A binder at this site faces a chemically mixed surface, where acidic and basic side chains lie among leucine and aromatic groups, and any charge that is buried must be compensated for the water it loses. The target is an ArnR1-like winged helix-turn-helix domain-containing protein from Nitrososphaerota, and the binder is an antibody Fv. All structures and binding effects are model predictions, and experiments might disagree.

Target sequence: MSERWSPEDNETLWPWLLRGIYEMKGGVVGRTVLMTNVVEYIKAKNYWGNELELEKYLRINAGDSYRRNLYKITRWMIDRGFLRNHADFHEVSITRQGINMLGKHFPEFQ

Starting design: VH: EVQLVQSGAEVKKPGESLKISCKGSGYTFTDYAYGWVRQMPGKGLEWMGMIDPARSKTYYSEKFKVQVTISADKSISTAYLQWSSLKASDTAMYYCARDLSPKSLFYGYWGQGTLVTVSS VL: DIVMTQTPLSLSVTPGQPASISCRSSQSLLSPLGRTYLHWYLQKPGQSPQLLIYEASNRASGVPDRFSGSGSGTDFTLKISRVEAEDVGVYYCMQTRRSTYTFGQGTKVEIK

Predicted structure:
């Protein structure tokens, strides 16, 4: 099994990160969150498998640091217009397009 | 070669403390989580808990969370299981186990076991 | 905690005949990612447990193809198409859907 971060990892993770961002700030455009806090929020909600899975996923090919892969997917989401970058691809807010995409992926949000 | 080598068998009396070890070699220790599994004589496997050494985060079965302490020392690639005061009912075989791969949430490698005998 | 229930608890099999072991969980082991967090282990007499099947249906490396796993959600089955003498031991299912893992009670397989 490849232990490198891949395009499929971005596709797997973006809806859950976006959901976390929305729920932490109630979907208010322009409000900011730190992506490391979003990771902790998703872990506490246990949306995925178990509490370890998200962080182990983010540490793929990164040793004991998940920030490199978290930066990659955050930039990926910003490039697609889901998020606005406020600082260092770490402090972000959800955009209107992000809210629309969340609703398409999770029907309960529309 | 991935190896998990556990400390040797122990014969103890009730009330004594004990710390048994599980040393990993052949891989990067902090890439994985480590579980401890009890097997009482003639009984099945019981998951006790696990540690994620990279985050210094432990998870316990509710049954065991006040009875044992799970820890790790990253500098020597070793996980530990510890009792502050042993009981005769702690007599069992204890296994450590590591995830198969960094993405997996299931044990692919097991230590040889440590037999702990606690007799009054 | 998720309760894992195995049936039967003991199984006596004539060599060369099939065997089937059931495992039922108190909660679904399927996540929104589409992964199923159910695994099978064999403990041969006097040995440490060894992985047989991971994520419901995937054989671990070196496991003979006479072993197969199936099921989804809460109901899972391990099948041995033709039991051999070396298959004797206790079979356990284990869930890792939550961070508090649990084993089934075990199924002892014997040759008669």
């Amino acid at each position: 099994m490849s232990e490198r971060w891949s395009p499929e990892d971005n596709e797997t993770l973006w809806p859950w990160l976006l959901r976390g961002i929305y729920e932490m700030k109630g979907g208010v455009v322009g409000r900011t969150v730190l992506m490391t806090n979003v990771v902790e929020y998703i872990k506490a909600k246990n949306y995925w498998g178990n509490e370890l899975e998200l962080e182990k996923y983010l540490r793929i090919n990164a040793g004991d640091s998940y920030r490199r892969n978290l930066y990659k997917i955050t930039r990926w989401m910003i490039d697609r217009g889901f998020l606005r970058n406020h600082a260092d691809f770490h402090e972000v807010s959800i955009t209107r397009q992000g809210i629309n995409m969340l609703g398409k992926h999770f029907p309960e949000f529309q | 070669e991935v190896q998990l080598v556990q400390s040797g068998a122990e014969v103890k009396k009730p009330g004594e403390s004990l710390k048994i070890s599980c040393k990993g070699s052949g891989y990067t220790f902090t890439d994985y989580a480590y579980g401890w599994v009890r097997q009482m004589p003639g009984k099945g496997l019981e998951w006790m808990g696990m540690i994620d050494p990279a985050r210094s985060k432990t998870y316990y079965s509710e049954k065991f969370k006040v009875q044992v302490t799970i820890s790790a020392d990253k500098s020597i690639s070793t996980a530990y299981l510890q009792w502050s005061s042993l009981k005769a009912s702690d007599t069992a075989m204890y296994y450590c186990a590591r995830d198969l791969s960094p993405k997996s949430l299931f044990y692919g490698y097991w230590g040889q076991g440590t037999l702990v005998t606690v007799s009054s | 905690d998720i309760v894992m229930t195995q049936t039967p608890l003991s199984l006596s099999v004539t060599p060369g005949q099939p065997a089937s072991i059931s495992c039922r969980s108190s909660q679904s082991l399927l996540s929104p990612l589409g992964r199923t967090y159910l695994h099978w282990y064999l403990q041969k007499p006097g040995q440490s447990p060894q992985l047989l099947i991971y994520e419901a249906s995937n054989r671990a490396s070196g496991v003979p193809d006479r072993f197969s796993g199936s099921g989804s959600g809460t109901d899972f089955t391990l099948k041995i198409s033709r039991v051999e003498a070396e298959d004797v031991g206790v079979y356990y299912c284990m869930q890792t859907r939550r961070s508090t893992y649990t084993f089934g009670q075990g199924t002892k397989v014997e040759i008669k």

Binder residues are marked HC (heavy chain) or LC (light chain), and unmarked residues are the target's. Each chain is numbered sequentially. Every variant is made from, and compared with, the template, meaning the best design so far.

The predicted affinity conferred by HC D99E and HC P102Y roughly equals that of the starting design, which remains the template. In CDR-H3, either acid forms a salt bridge with K56, and the hydrogen bond from HC 102 to K56 survives, as befits a backbone interaction. The tyrosine adds packing against E3 without evident net benefit.

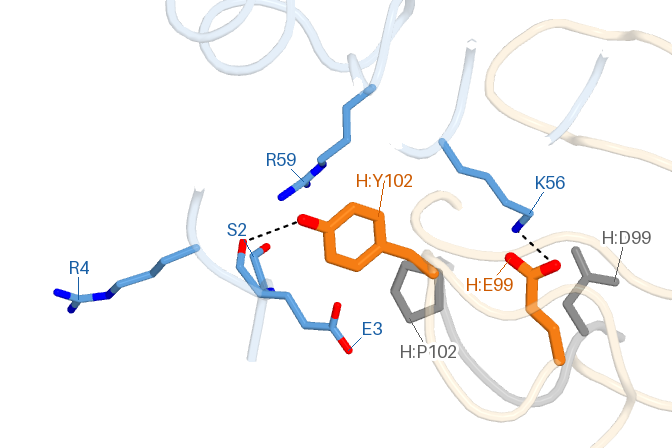
HC D99E and HC P102Y near E3 and K56, with old side chains gray, new ones orange and target residues blue. These views use one predicted model apiece and draw its polar contacts as dashes; the text goes by what most predictions agree on, which may be fewer bonds.

With LC R98E and LC S99D, the binder is expected to bind less tightly. Both original CDR-L3 residues only graze the target around N50, and the variant cannot be placed reliably. Two added acids near E51 may cause repulsion.

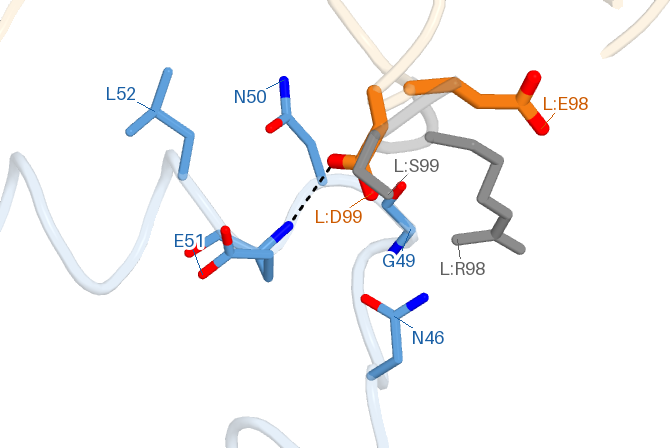
LC R98E and LC S99D beside G49, N50 and E51.

Taken together, HC D52E and HC L105N appear to disfavor modelled binding. In the template, HC D52 rests on L52 close to the like-charged E55, while HC L105 lies against N50, E53 and K56. No dependable structure emerges, but the pair retains the acid and makes a packing residue polar, which may explain the loss.

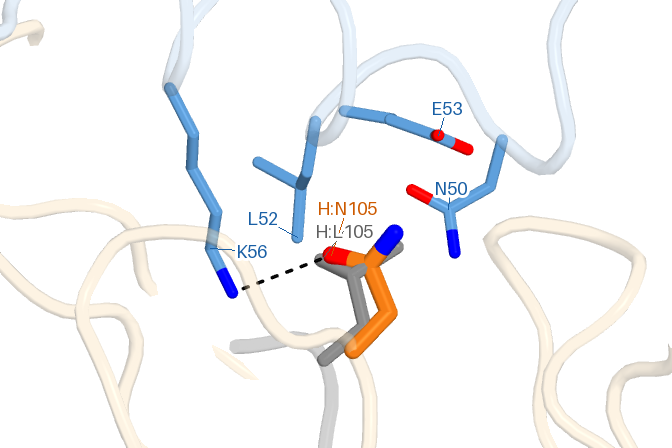
HC L105N among N50, L52, E53 and K56.

The variant carrying HC A33W and HC A54R is predicted to be the weaker binder. HC A33 in CDR-H1 just reaches L52, and HC A54 in CDR-H2 has no stable contact. Tryptophan may be too bulky here, although the variant's geometry is uncertain.

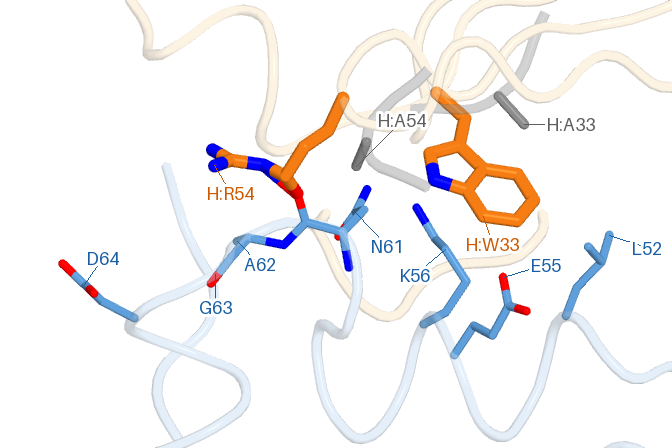
HC A33W and HC A54R with L52, E55 and N61.

Checked in silico, HC Y59N with HC S104E looks like a large downgrade. HC Y59 originally skims E51 and L52, and the HC S104 backbone bonds to K56. These contacts do not explain so large a loss, and the variant has no trustworthy pose.

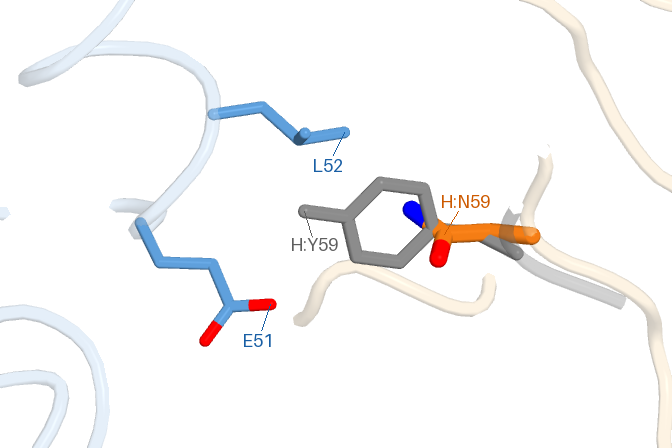
HC Y59N beside E51 and L52.

The predicted affinity conferred by HC D52Y and LC T96N exceeds that of the template, and both are carried forward. The CDR-H2 tyrosine keeps the L52 contact, adds packing against K56 and hydrogen-bonds to N61, while removing a negative charge near E55. HC K57 now pairs with E55, though it also approaches the like-charged K43. LC 96 loses its backbone bond to N50 as LC R98 gains one. The tyrosine is the likelier contributor, but it is not tested alone.

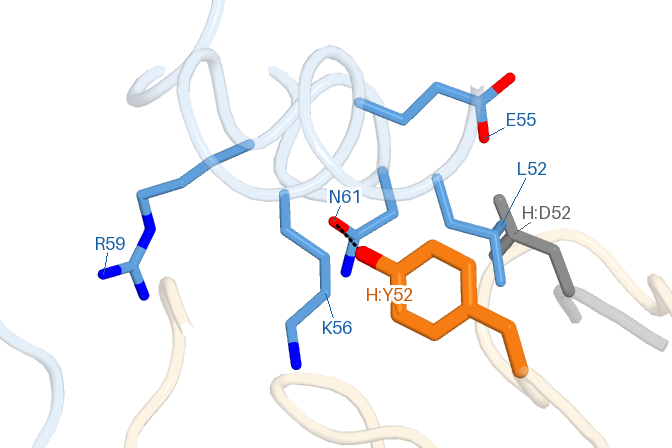
HC D52Y with L52, E55, K56 and N61.

With HC S101Y and LC R98H, the binder is expected to bind far less tightly. HC S101 lightly contacts E3 and K56, whereas LC R98 lies against G49 and bonds to N50 through its backbone. The rings may fit poorly, but no reliable complex is available to show this.

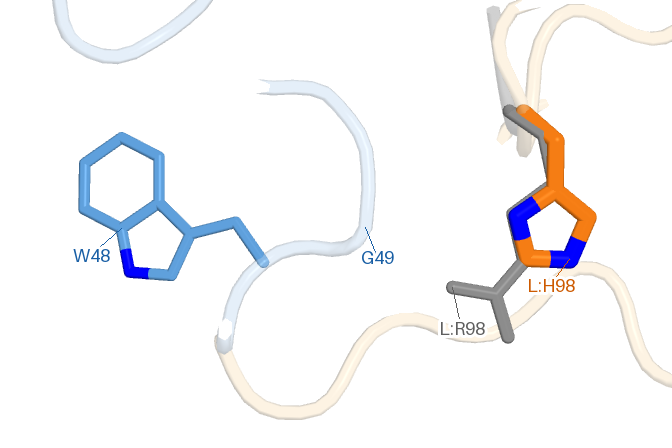
LC R98H near W48 and G49, superimposed on the template's pose.

Taken as a pair, HC R55W and LC R98N appear to disfavor predicted binding. Tryptophan spreads over L52, E55, R59 and N61 but forfeits the salt bridge to E55. Asparagine keeps the backbone bond to N50 and loses the G49 packing. Broader contact seemingly fails to repay what the two arginines supply.

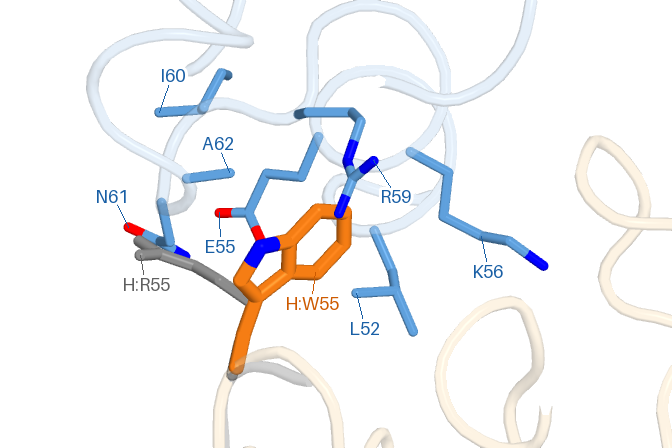
HC R55W near L52, E55, R59 and N61, with the template superimposed on the variant's pose.

Built from the template, the variant with HC A54R and LC Y37L is the stronger predicted binder and replaces it. Arginine packs against N61, as the alanine does, despite approaching R59, and HC R55 also reaches N61. In CDR-L1, leucine gives up the tyrosine's hydrogen bond to E53, but LC S31 forms one, and the LC P32 backbone bonds to W16. The salt bridges of HC K57 and LC R35 disappear, so the contacts do not clearly explain the gain. HC A54R is tolerated here, which casts suspicion on its earlier partner, HC A33W.

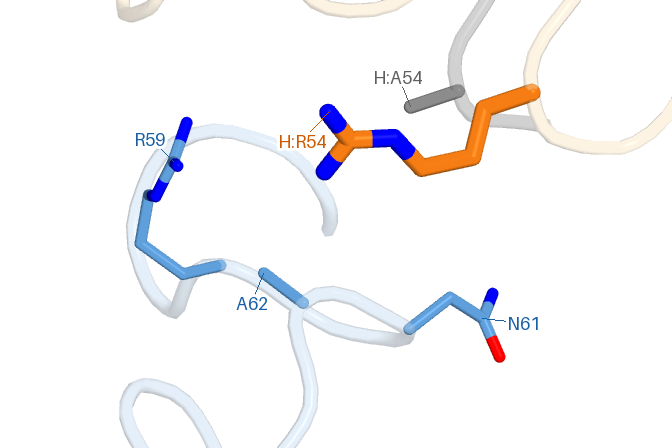
HC A54R beside R59, N61 and A62.

Assessed computationally, HC D99Q with LC S31R looks like a severe downgrade. Glutamine cannot keep the salt bridge to K56, and arginine replaces a small hydrogen-bonding partner of E53. Lost charge pairing and crowding are plausible causes, though the binding mode is unresolved.

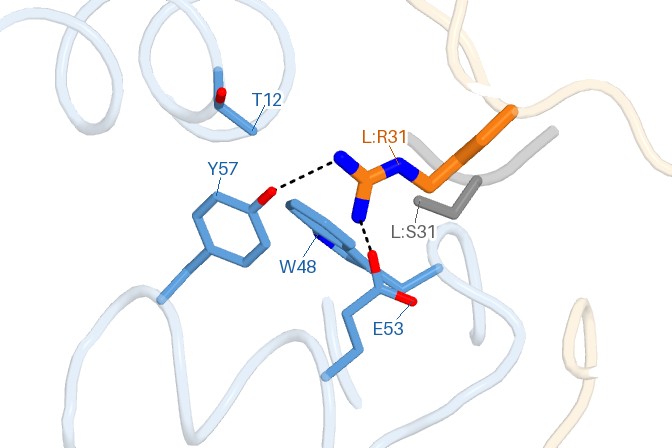
LC S31R among T12, W48, E53 and Y57.

The computed affinity conferred by LC S31Y and LC R97I trails far behind the template's. Serine bonds to E53, and arginine to the backbone of Y47 and W48. The variant's placement is uncertain, but an isoleucine side chain cannot donate hydrogen bonds, and bulk at LC 31 may again be unwelcome.

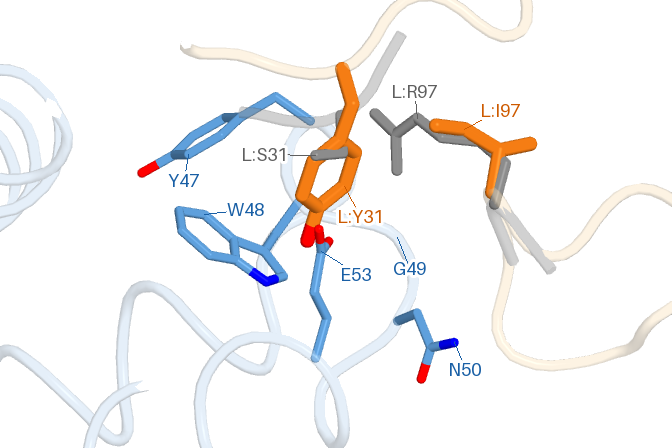
LC S31Y and LC R97I near Y47, W48 and E53, superimposed on the template's pose.

With HC Y59F and HC L105F, binding is expected to be much weaker. HC 59 still packs against E51 and L52, but loses the hydroxyl that bonds to E51 in this template. HC F105 keeps the leucine's contacts and adds N50. Elsewhere, HC D31 loses its salt bridge to R59 and LC R97 its bond to Y47, suggesting that lost polar interactions outweigh the added packing.

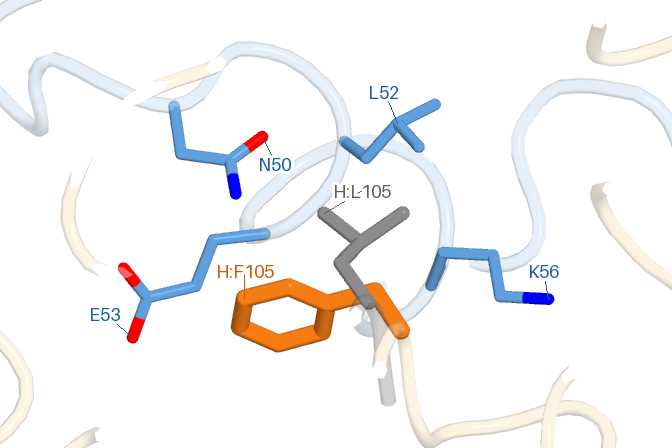
HC L105F among N50, L52, E53 and K56.

Taken together, LC N96T and LC R98S appear to favor modelled binding, and the variant becomes the template. The restored threonine bonds to N50 through its backbone, as the asparagine by now also does. Serine surrenders the arginine's contacts with N46 and G49, yet LC R97 gains a backbone bond to N50, HC L105 reaches N50, and LC R35 again pairs with E53. Smaller side chains may let CDR-L3 settle better.

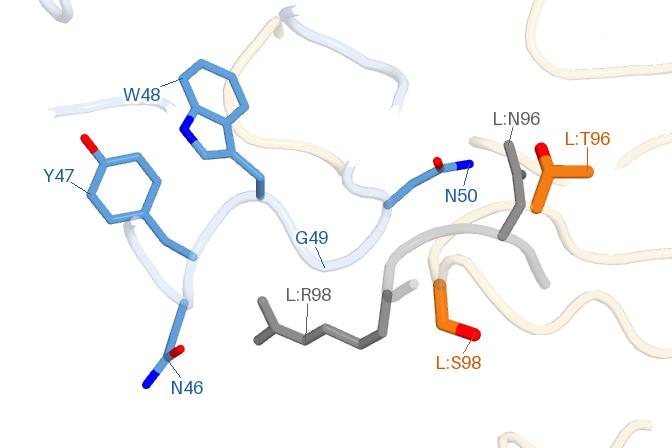
LC N96T and LC R98S beside N46, G49 and N50.

The variant built with HC L105M and LC S98D is predicted to be the weaker binder. Both positions keep their contacts, but HC Y52 loses packing against K56, LC P32 against Y47, and LC S99 its backbone-to-backbone bond with G49. Methionine's flexibility or the added charge may unsettle the wider interface.

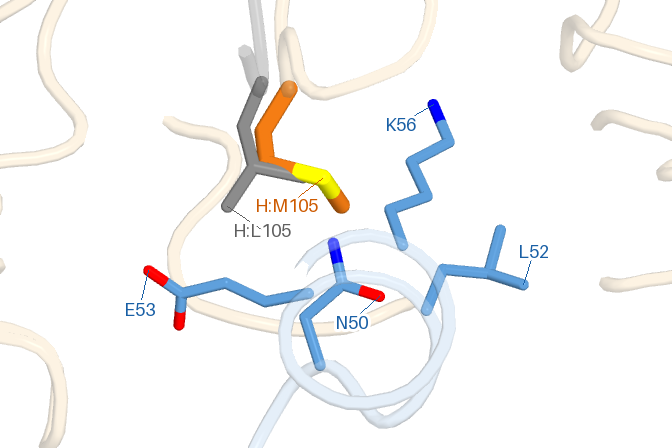
HC L105M with N50, L52, E53 and K56.

Checked in silico, HC L105I with LC R97M looks like a downgrade. Isoleucine no longer reaches N50, while methionine keeps the backbone bond to N50 but loses the bonds to Y47 and W48. LC S99 also loses bonds to G49 and E51. New contacts, including a backbone bond from HC D31 to K56, apparently do not compensate.

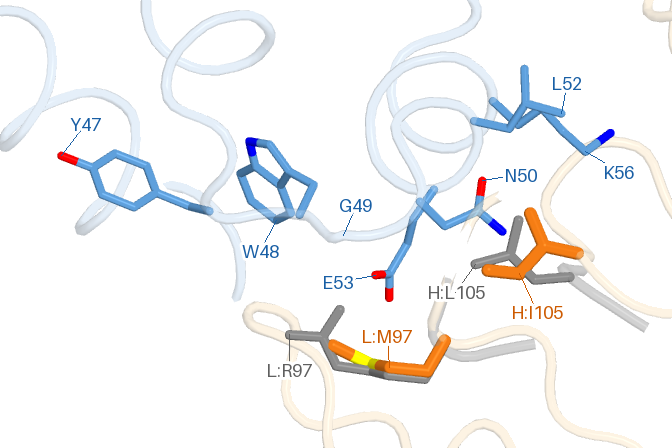
HC L105I and LC R97M with Y47, W48, N50 and K56.

The best design overall carries HC D52Y, HC A54R, LC Y37L and LC R98S. Its interface is modelled with confidence, and it is predicted to bind far better than the starting design.

Final design: VH: EVQLVQSGAEVKKPGESLKISCKGSGYTFTDYAYGWVRQMPGKGLEWMGMIYPRRSKTYYSEKFKVQVTISADKSISTAYLQWSSLKASDTAMYYCARDLSPKSLFYGYWGQGTLVTVSS VL: DIVMTQTPLSLSVTPGQPASISCRSSQSLLSPLGRTLLHWYLQKPGQSPQLLIYEASNRASGVPDRFSGSGSGTDFTLKISRVEAEDVGVYYCMQTRSSTYTFGQGTKVEIK

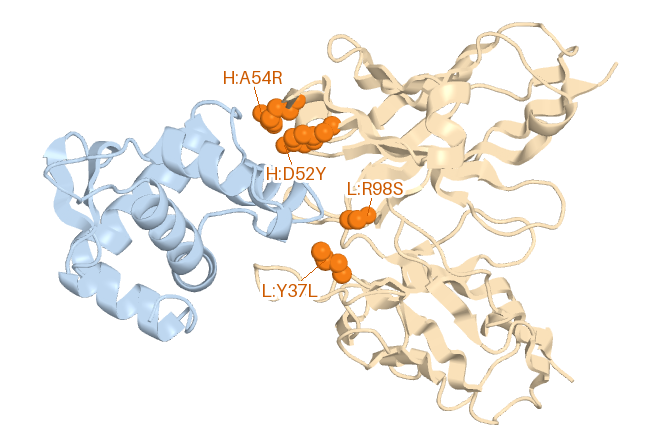
The final complex, with the target pale blue, the binder pale orange and side chains that differ from the start as orange spheres.

The predictions favor packing around L52 and K56, bordered by matched charges. Tyrosine suits HC 52, tyrosine at HC 59 offers E51 a hydroxyl, and leucine is preferred at HC 105, where every replacement belongs to a weaker predicted binder. Acids at HC 31 and HC 99 meet R59 and K56, while bases at HC 55, HC 103 and LC 35 meet E55, D9 and E53. LC P32 and LC L33 cover the aromatic patch around W48, a small hydroxyl at LC 31 serves E53, and arginine at LC 97 engages the backbone of Y47 and W48. The predictions disfavor acids at LC 98 and LC 99, bulk at HC 33, HC 101 and LC 31, and hydrophobic replacement of HC R55 or LC R97. Because all mutations come in pairs, each of these positional preferences remains an inference.